# Mutating a minibinder against a bacterial four-helix bundle protein

Target, a bacterial four-helix bundle protein: MLKSFRELEVWQKAHVVVLDIYRITDSFPERERFGITAQLRRAGASVPANIAEGFARRTTREFLQSLAVANGSLEETRYFLLLSRDLRYLRAPDYEKVERQCDSVAQMLAALSRSLANRSRAVSETRVAGRGSRVATAANKETKGR

Starting minibinder: MNYAEFKISKLSKEDAKKVVEIALKVPRDGIEEAAEGLPSGDEAAEAAIVLYNLFGKEALKRFLEELEKQ

Predicted starting complex, target first:
Amino acid sequence: MLKSFRELEVWQKAHVVVLDIYRITDSFPERERFGITAQLRRAGASVPANIAEGFARRTTREFLQSLAVANGSLEETRYFLLLSRDLRYLRAPDYEKVERQCDSVAQMLAALSRSLANRSRAVSETRVAGRGSRVATAANKETKGR
Amino acid sequence: MNYAEFKISKLSKEDAKKVVEIALKVPRDGIEEAAEGLPSGDEAAEAAIVLYNLFGKEALKRFLEELEKQ
């Protein structure tokens, strides 16, 4: 059940953004085929791709690193969406919809990254405290178990 | 083995079932406290938060069913 990145909610939302990017860029001018169209599609697809890559890792550090790359690609995507609207390739309602989807993904990435970073530090601190001072601190606080 | 599987693999089968139930049923504000009460302590709390942040309710229900069949 939990074996595939396709089960990840943040991946699912990022994948929908990519599908919408391909749909909206299909109507962009042909002169942009290797310009904004290609750049927007590449940046967008990199978001779920990096989420999937990080999920395949085992350590929190590696996952956080991939999530940071995914976030960077998402901001690049948001820039090209804005540029596409300002060049009038993308109508304002379509821009607003995909931008809201990008914002939702950005918030999920930030919350996930923050939660993982905080828990990883807490686990490390508990492991060190539980090991290091048992002999020297027998009278220590006995406060750990409370 | 992926990130989520690794976090769960540190737990007993009993604690893994309880962690999935906690991630599925307990409001976010209480997840860490509920899971920290398990024998696995901080590792259970970490696993519960990981499951909560990564997966939707239907995926967690399916995982719980899979654990119960063993």

All structures and binding outcomes here are computed predictions, with no experimental measurements behind them.

## Leu51Phe and Leu54Glu

In the binder's fourth helix, Leu51 grazes target Leu2, while Leu54 nestles among target Leu8, Phe63 and Leu112 and shares a backbone hydrogen bond with Glu9. Which way does predicted binding move with Leu51Phe and Leu54Glu?

Result: Sharply downward, so the starting design stays the parent.

The mutant finds no reliable placement. Burying a charge among greasy side chains is a likely cost, though Phe51 may share the blame.

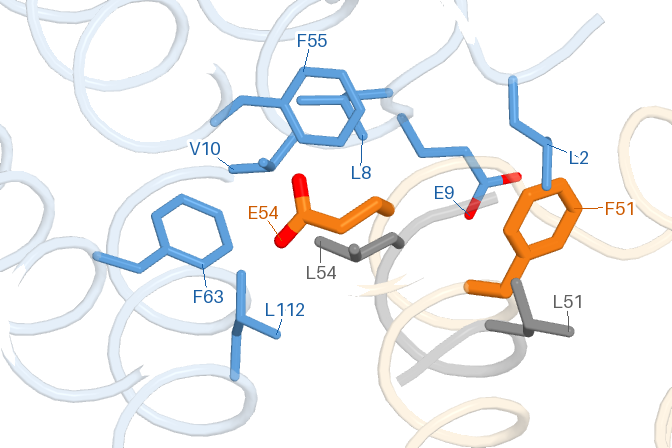
Leu51Phe and Leu54Glu overlaid on the parent's pose near target Leu2, Leu8, Phe63 and Leu112, with old side chains gray, new ones orange and target residues blue. Only one of the repeated predictions is pictured each time, with dashes for its possible hydrogen bonds; the description keeps to bonds found in a majority of the models.

## Ala45Ile and Asn53His

On the same helix, Ala45 just reaches target Arg119, and Asn53 touches target Leu112 and hydrogen-bonds to Ser115. Does the Ala45Ile, Asn53His mutant retain, exceed or fall short of the parent's predicted binding?

Result: It exceeds it and becomes the parent.

Ile45 and binder Ile49 now rest against target Arg119. His53 keeps the hydrogen bond while spanning target Ala111, Leu112 and Ser115, and binder Arg28 also bonds to that serine. Either mutation could help by covering more surface.

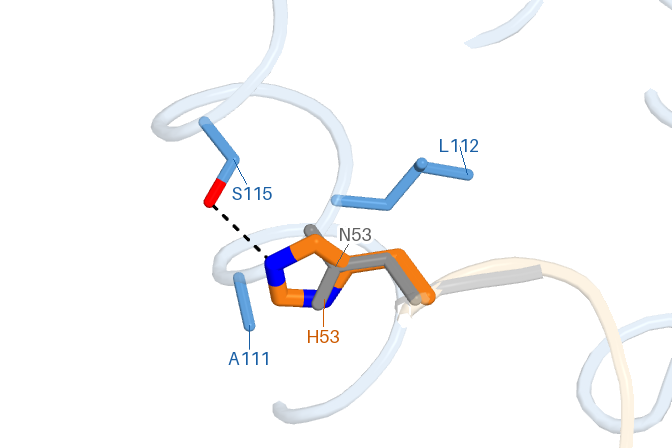
Asn53His beside target Ala111, Leu112 and Ser115.

## Glu46Tyr and Glu65Lys

Binder Glu46, in helix 4, lies against target Arg119. Glu65, in helix 5, has no lasting target contact. How do Glu46Tyr and Glu65Lys change predicted affinity?

Result: They probably leave it unchanged, and neither is kept.

Tyr46 reaches target Thr60, Leu116, Arg119 and Ser120, hydrogen-bonding to the last one's backbone, while Lys65 stays uninvolved. Binder Glu32 gains a salt bridge to target Arg119, but binder Arg28 loses target Ser115 and approaches the like-charged Arg114. Gains and losses may cancel.

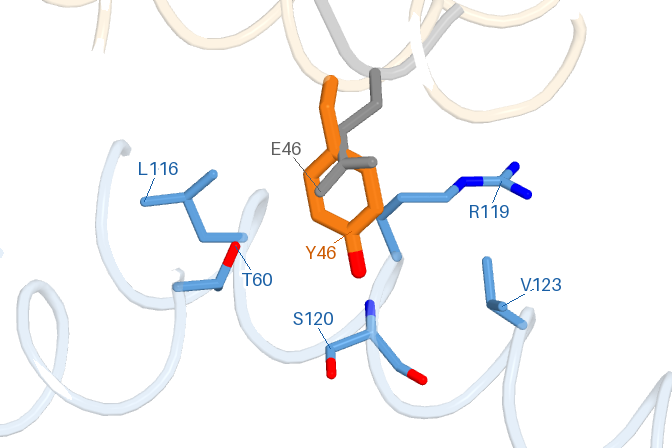
Glu46Tyr among target Thr60, Leu116, Arg119 and Ser120.

## Glu46Pro

Binder Glu46 still leans on target Arg119. In which direction does Glu46Pro move modelled binding?

Result: Downward, so the parent stands.

Pro46 still touches target Arg119, but binder Arg28 loses its hydrogen bond to target Ser115. Proline lacks the backbone NH that a helix uses, so it may distort helix 4.

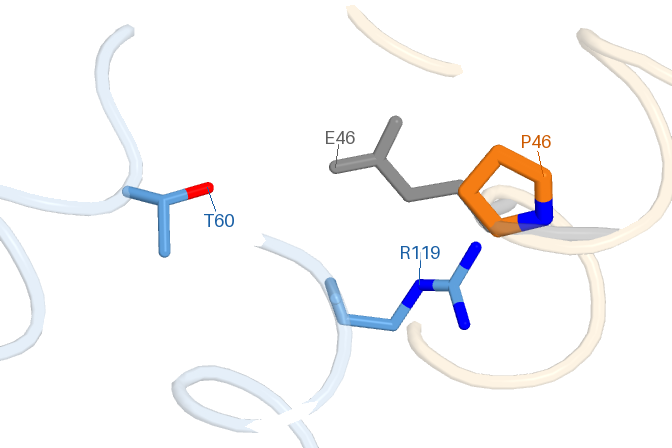
Glu46Pro near target Thr60 and Arg119.

## Lys7Tyr and His53Met

Binder Lys7, in helix 1, brushes target Thr60. His53 covers target Ala111 and Leu112 and hydrogen-bonds to Ser115. Is predicted binding retained, exceeded or reduced with Lys7Tyr and His53Met?

Result: It is greatly reduced, and both are dropped.

No dependable complex emerges. Methionine is a poor hydrogen-bonding partner for serine, and tyrosine may crowd position 7, but the effects cannot be separated.

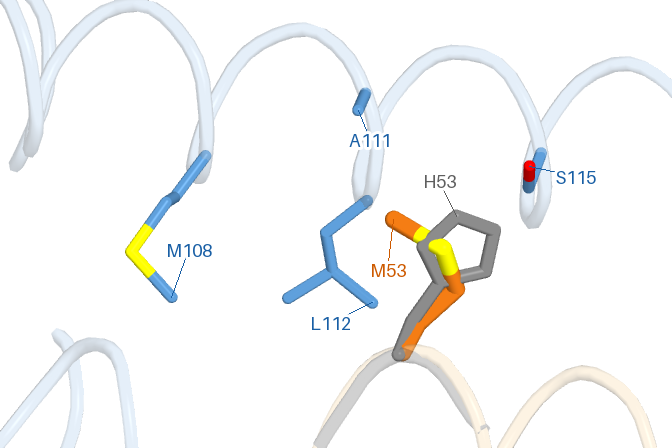
His53Met overlaid on the parent's pose near target Ala111, Leu112 and Ser115.

## Glu46Arg and Leu51Val

Binder Glu46 contacts target Arg119, and Leu51 skims target Leu2. What do Glu46Arg and Leu51Val do to computed affinity?

Result: They probably lower it, and the parent stays.

Neither new residue holds a target contact, and binder Asp42 loses its salt bridge to target Arg119. Repulsion between arginines is plausible, although the shorter Val51 may also matter.

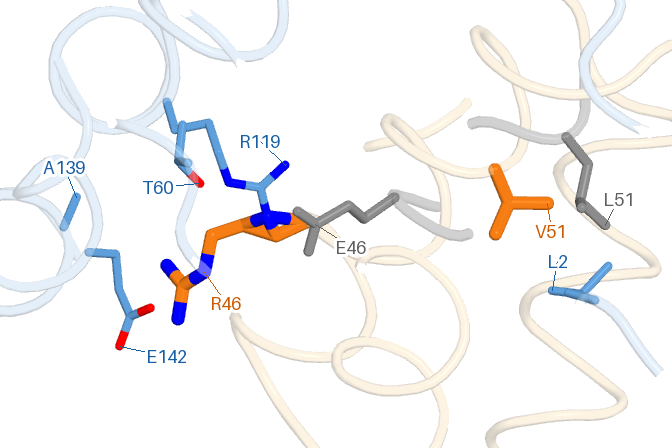
Glu46Arg and Leu51Val with target Leu2, Thr60 and Arg119.

## Met1Asn

Met1, at the binder's N-terminus, lightly touches target Ala56 and Arg58. Which way does predicted binding go with Met1Asn?

Result: Upward, and this mutant becomes the parent.

Asn1 makes the same faint contacts, and binder Glu66 loses a hydrogen bond to the backbone of the target's own Met1. The contacts do not explain the gain.

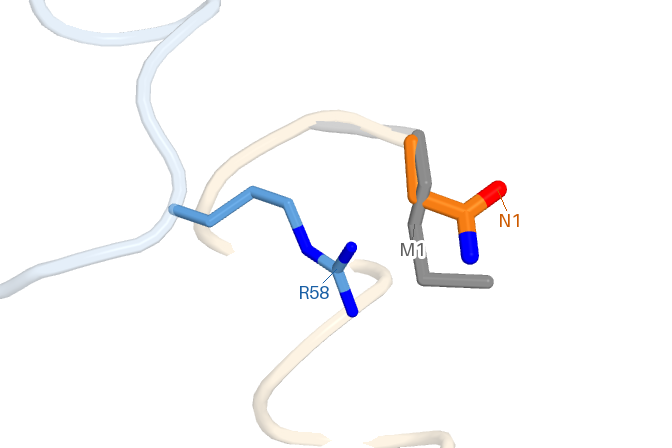
Met1Asn next to target Arg58.

## Ile45Phe and Ala59His

Binder Ile45 rests on target Arg119, and Ala59, in helix 5, grazes target Glu7. Does the Ile45Phe, Ala59His mutant match, exceed or fall short of the parent's modelled binding?

Result: It falls far short and is set aside.

Its position on the target becomes uncertain. Both mutations introduce rings, and either could be too bulky for its site.

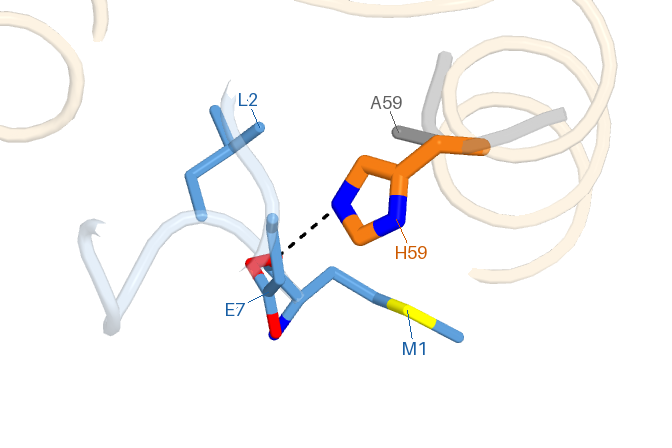
Ala59His near target Met1, Leu2 and Glu7.

## His53Ile

Binder His53 lies across target Ala111 and Leu112, hydrogen-bonded to Ser115. How does His53Ile change expected affinity?

Result: It probably lowers it, so histidine stays.

Ile53 touches target Leu112, Ser115 and Leu116, but its side chain cannot hydrogen-bond. Binder Arg28 lets go of target Ser115 too, and binder Leu54 loses target Phe55. Although binder Glu66 regains its bond to target Met1, the serine seems to need a polar partner.

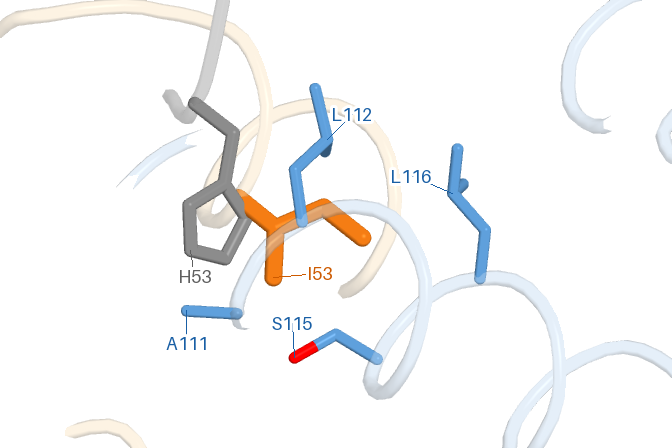
His53Ile beside target Ala111, Leu112, Ser115 and Leu116.

## Leu54Glu and Phe55Trp

Binder Leu54 sits among target Leu8, Phe55, Phe63 and Leu112, with a backbone bond to Glu9. In the following loop, the binder's own Phe55 meets target Leu2, Glu7, Leu8 and Phe55. Where does predicted binding go with Leu54Glu and Phe55Trp?

Result: Steeply downward, and neither is kept.

The mutant has no trustworthy binding position. Added charge and added bulk could each disrupt this largely hydrophobic patch.

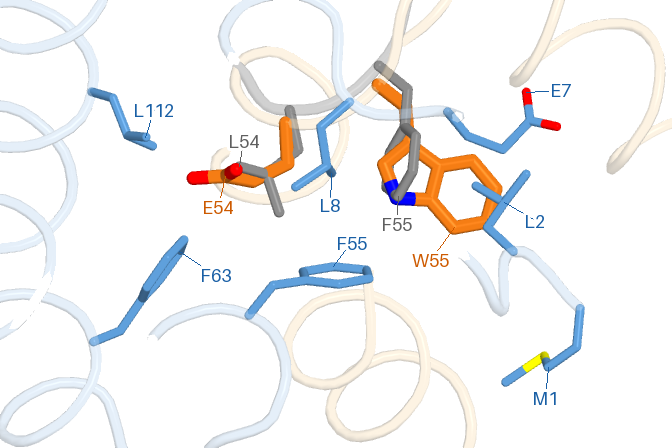
Leu54Glu and Phe55Trp overlaid on the parent's pose near target Leu2, Leu8, Phe55, Phe63 and Leu112.

## Val50Ala and Gly56Lys

Binder Val50, in helix 4, brushes target Leu116, and Gly56, in the loop beyond, just reaches target Glu9. With Val50Ala and Gly56Lys, is the parent's computed binding retained, exceeded or reduced?

Result: It is exceeded, and both carry forward.

Ala50 remains marginal, while Lys56 lies along target Glu9 and hydrogen-bonds to Gln12. Binder Ile49 gains target Ser115, and binder Leu54 loses target Phe55. A long, positive side chain plausibly suits this polar, acidic spot, but the smaller Ala50 may also help the helix settle.

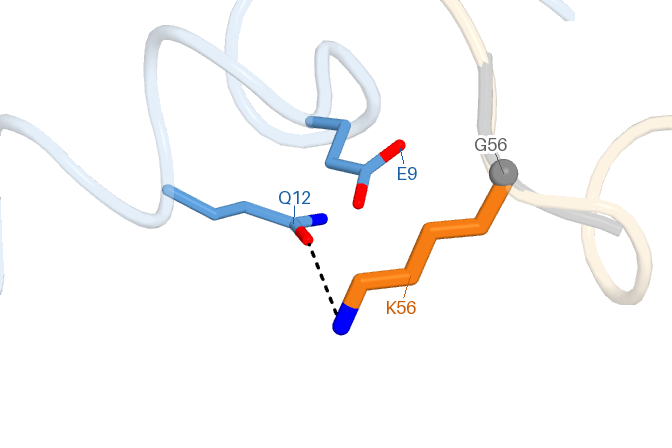
Gly56Lys with target Glu9 and Gln12.

## Ile45Gln and Leu54Val

Binder Ile45 leans on target Arg119, and Leu54 fits between target Leu8, Phe63 and Leu112. How do Ile45Gln and Leu54Val affect predicted affinity?

Result: They probably lower it greatly, so the parent stands.

No convincing complex forms in the model. Valine may be too short to fill leucine's space, and glutamine gives up a hydrophobic surface. Either could be responsible.

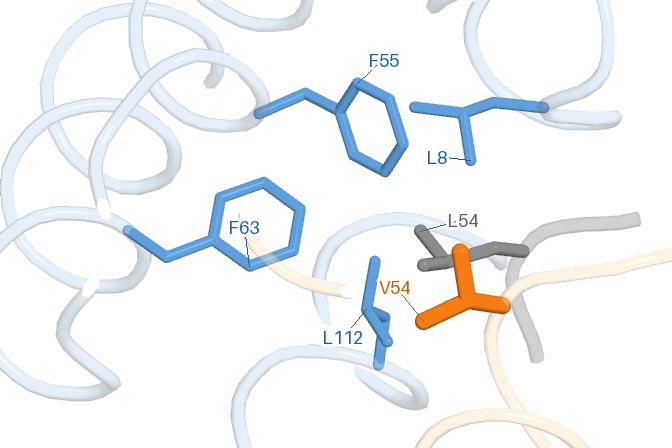
Leu54Val among target Leu8, Phe55, Phe63 and Leu112.

## Glu46Ser

In this parent, binder Glu46 touches target Arg119 and Val123. In which direction does Glu46Ser move modelled binding?

Result: Neither way; it stays about flat, and glutamate remains.

Ser46 trades those contacts for a hydrogen bond to target Arg119. The even exchange suggests that negative charge is not essential here.

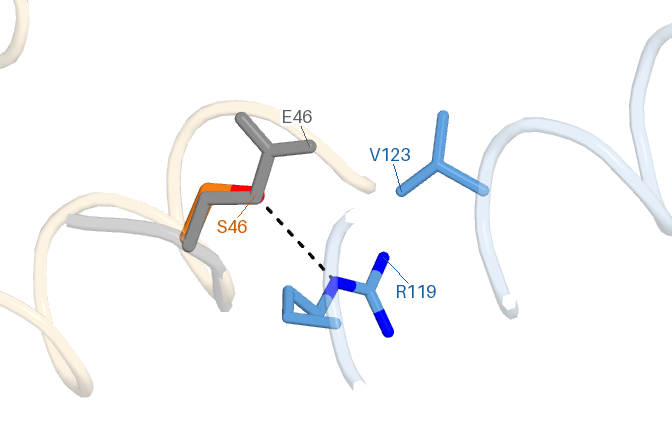
Glu46Ser near target Arg119 and Val123.

## Phe55Trp

Binder Phe55 is surrounded by target Leu2, Glu7, Leu8 and Phe55. Does Phe55Trp alone retain, exceed or fall short of the parent's predicted binding?

Result: It falls far short and is discarded.

Trp55 touches the same residues, but binder Arg62 loses its salt bridge to target Glu7, and binder Ile49 loses target Ser115. The larger ring may nudge the binder out of alignment.

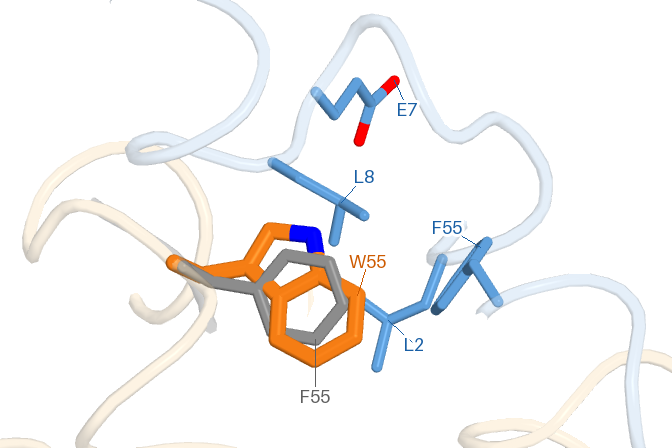
Phe55Trp among target Leu2, Glu7, Leu8 and Phe55.

## Tyr3Glu

Binder Tyr3, in helix 1, lies against target Phe55, Arg58, Thr59, Thr60 and Phe63. It hydrogen-bonds to target Thr60 and, backbone to backbone, to Phe55 and Arg57. What does Tyr3Glu do to expected affinity?

Result: It probably lowers it drastically, so tyrosine stays.

The mutant cannot be placed with confidence. Glutamate could in principle keep the backbone bonds, so losing the ring and burying a charge are the likelier costs.

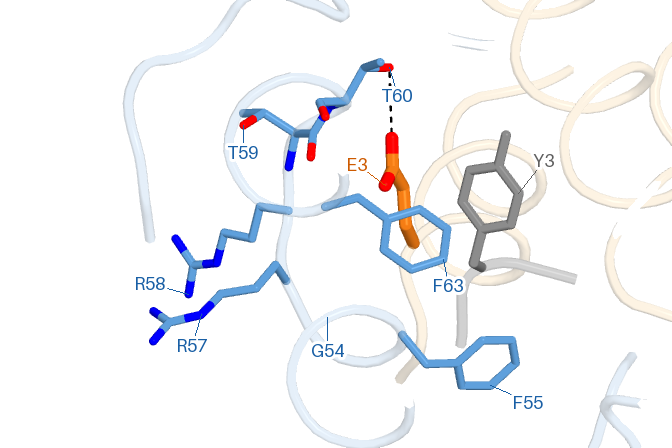
Tyr3Glu overlaid on the parent's pose near target Phe55, Arg57, Arg58, Thr60 and Phe63.

## Leu54Phe

Binder Leu54 occupies the space between target Leu8, Phe63 and Leu112. Which way does computed binding move with Leu54Phe?

Result: Far downward, and leucine stays.

The model yields no reliable arrangement. Phenylalanine is also hydrophobic, so size and shape appear to matter. With the glutamate and valine mutants, this suggests a pocket closely fitted to leucine.

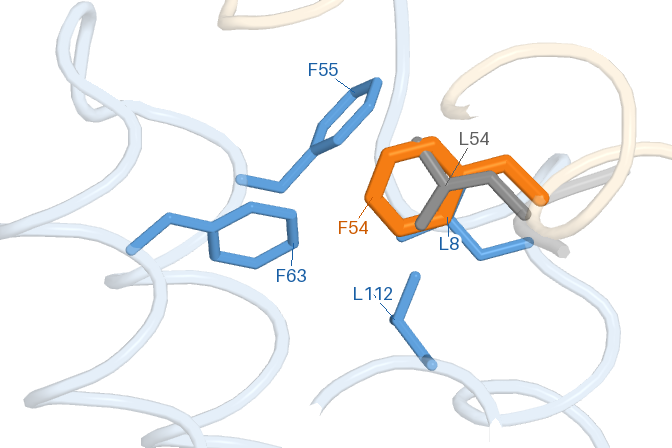
Leu54Phe among target Leu8, Phe55, Phe63 and Leu112.

## Glu46Tyr

Binder Glu46 contacts target Arg119 and Val123. Does Glu46Tyr alone keep, exceed or fall short of the parent's predicted binding?

Result: It exceeds it and becomes the parent.

Tyr46 spans target Thr60 and Arg119 and hydrogen-bonds to the backbone of Ser120. Binder Ile49 gains target Leu116 and binder Leu54 regains target Phe55, while binder Lys7 loses a bond to target Thr60 and binder His53 packs less against target Ser115. Tyrosine's reach probably helps. Its earlier neutral showing involved both Glu65Lys and a different parent, and either could explain the difference.

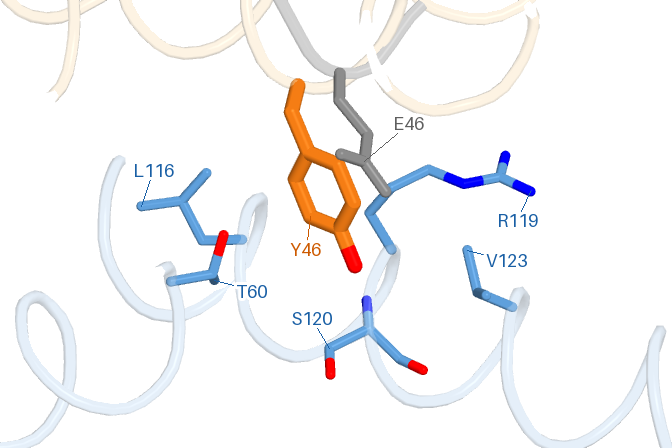
Glu46Tyr with target Thr60, Arg119 and Ser120.

## Ile8Leu and Tyr46Glu

Binder Ile8, in helix 1, skims target Leu2. Tyr46 bridges target Thr60 and Arg119 and bonds to the Ser120 backbone. How do Ile8Leu and Tyr46Glu change modelled affinity?

Result: They probably lower it greatly, and neither is kept.

Leu8 stays marginal. Glu46 touches target Arg119 and, like binder Lys7, bonds to target Thr60, but the Ser120 bond is gone. Binder Tyr3 loses target Arg58, and binder Ile49 loses target Ser115 and Leu116. The drop outweighs tyrosine's earlier gain, so Ile8Leu may contribute too.

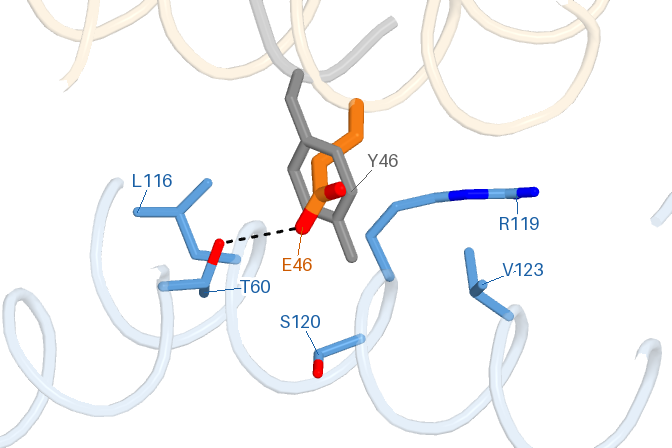
Tyr46Glu near target Thr60, Leu116, Arg119 and Ser120.

## The final design

The best design carries Met1Asn, Ala45Ile, Glu46Tyr, Val50Ala, Asn53His and Gly56Lys. It is predicted to bind far better than the start, with a confidently modelled interface.

Final sequence: NNYAEFKISKLSKEDAKKVVEIALKVPRDGIEEAAEGLPSGDEAIYAAIALYHLFKKEALKRFLEELEKQ

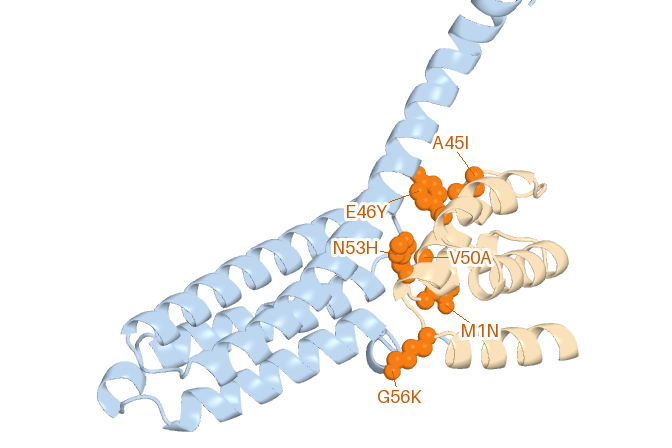
The whole final complex, with the target pale blue, the binder pale orange and side chains that differ from the start as orange spheres.

## What this target wants

The predictions favor keeping three binder anchors: Tyr3 against the target stretch from Phe55 to Phe63, Leu54 between target Leu8, Phe63 and Leu112, and Phe55 beside target Leu2 and Leu8. Fit seems to count as much as hydrophobicity, since even Leu54Phe and Phe55Trp bring large predicted losses.

Around these anchors, the models favor side chains that both pack and hydrogen-bond: His53 at target Ser115, Tyr46 reaching the target's Ser120 backbone, and Lys56 at target Glu9 and Gln12. Binder Ile45 and Ile49 flank target Arg119, which forms a salt bridge with binder Asp42. Ile45, Ala50, His53 and Lys56 arrived in pairs, so their individual gains are uncertain, and the benefit of Asn1 is unexplained.

The predictions argue against glutamate at binder position 3, a nonpolar residue at 53 and proline at 46. With less certainty, because other mutations came along, they also disfavor glutamate or valine at 54 and arginine at 46, facing target Arg119.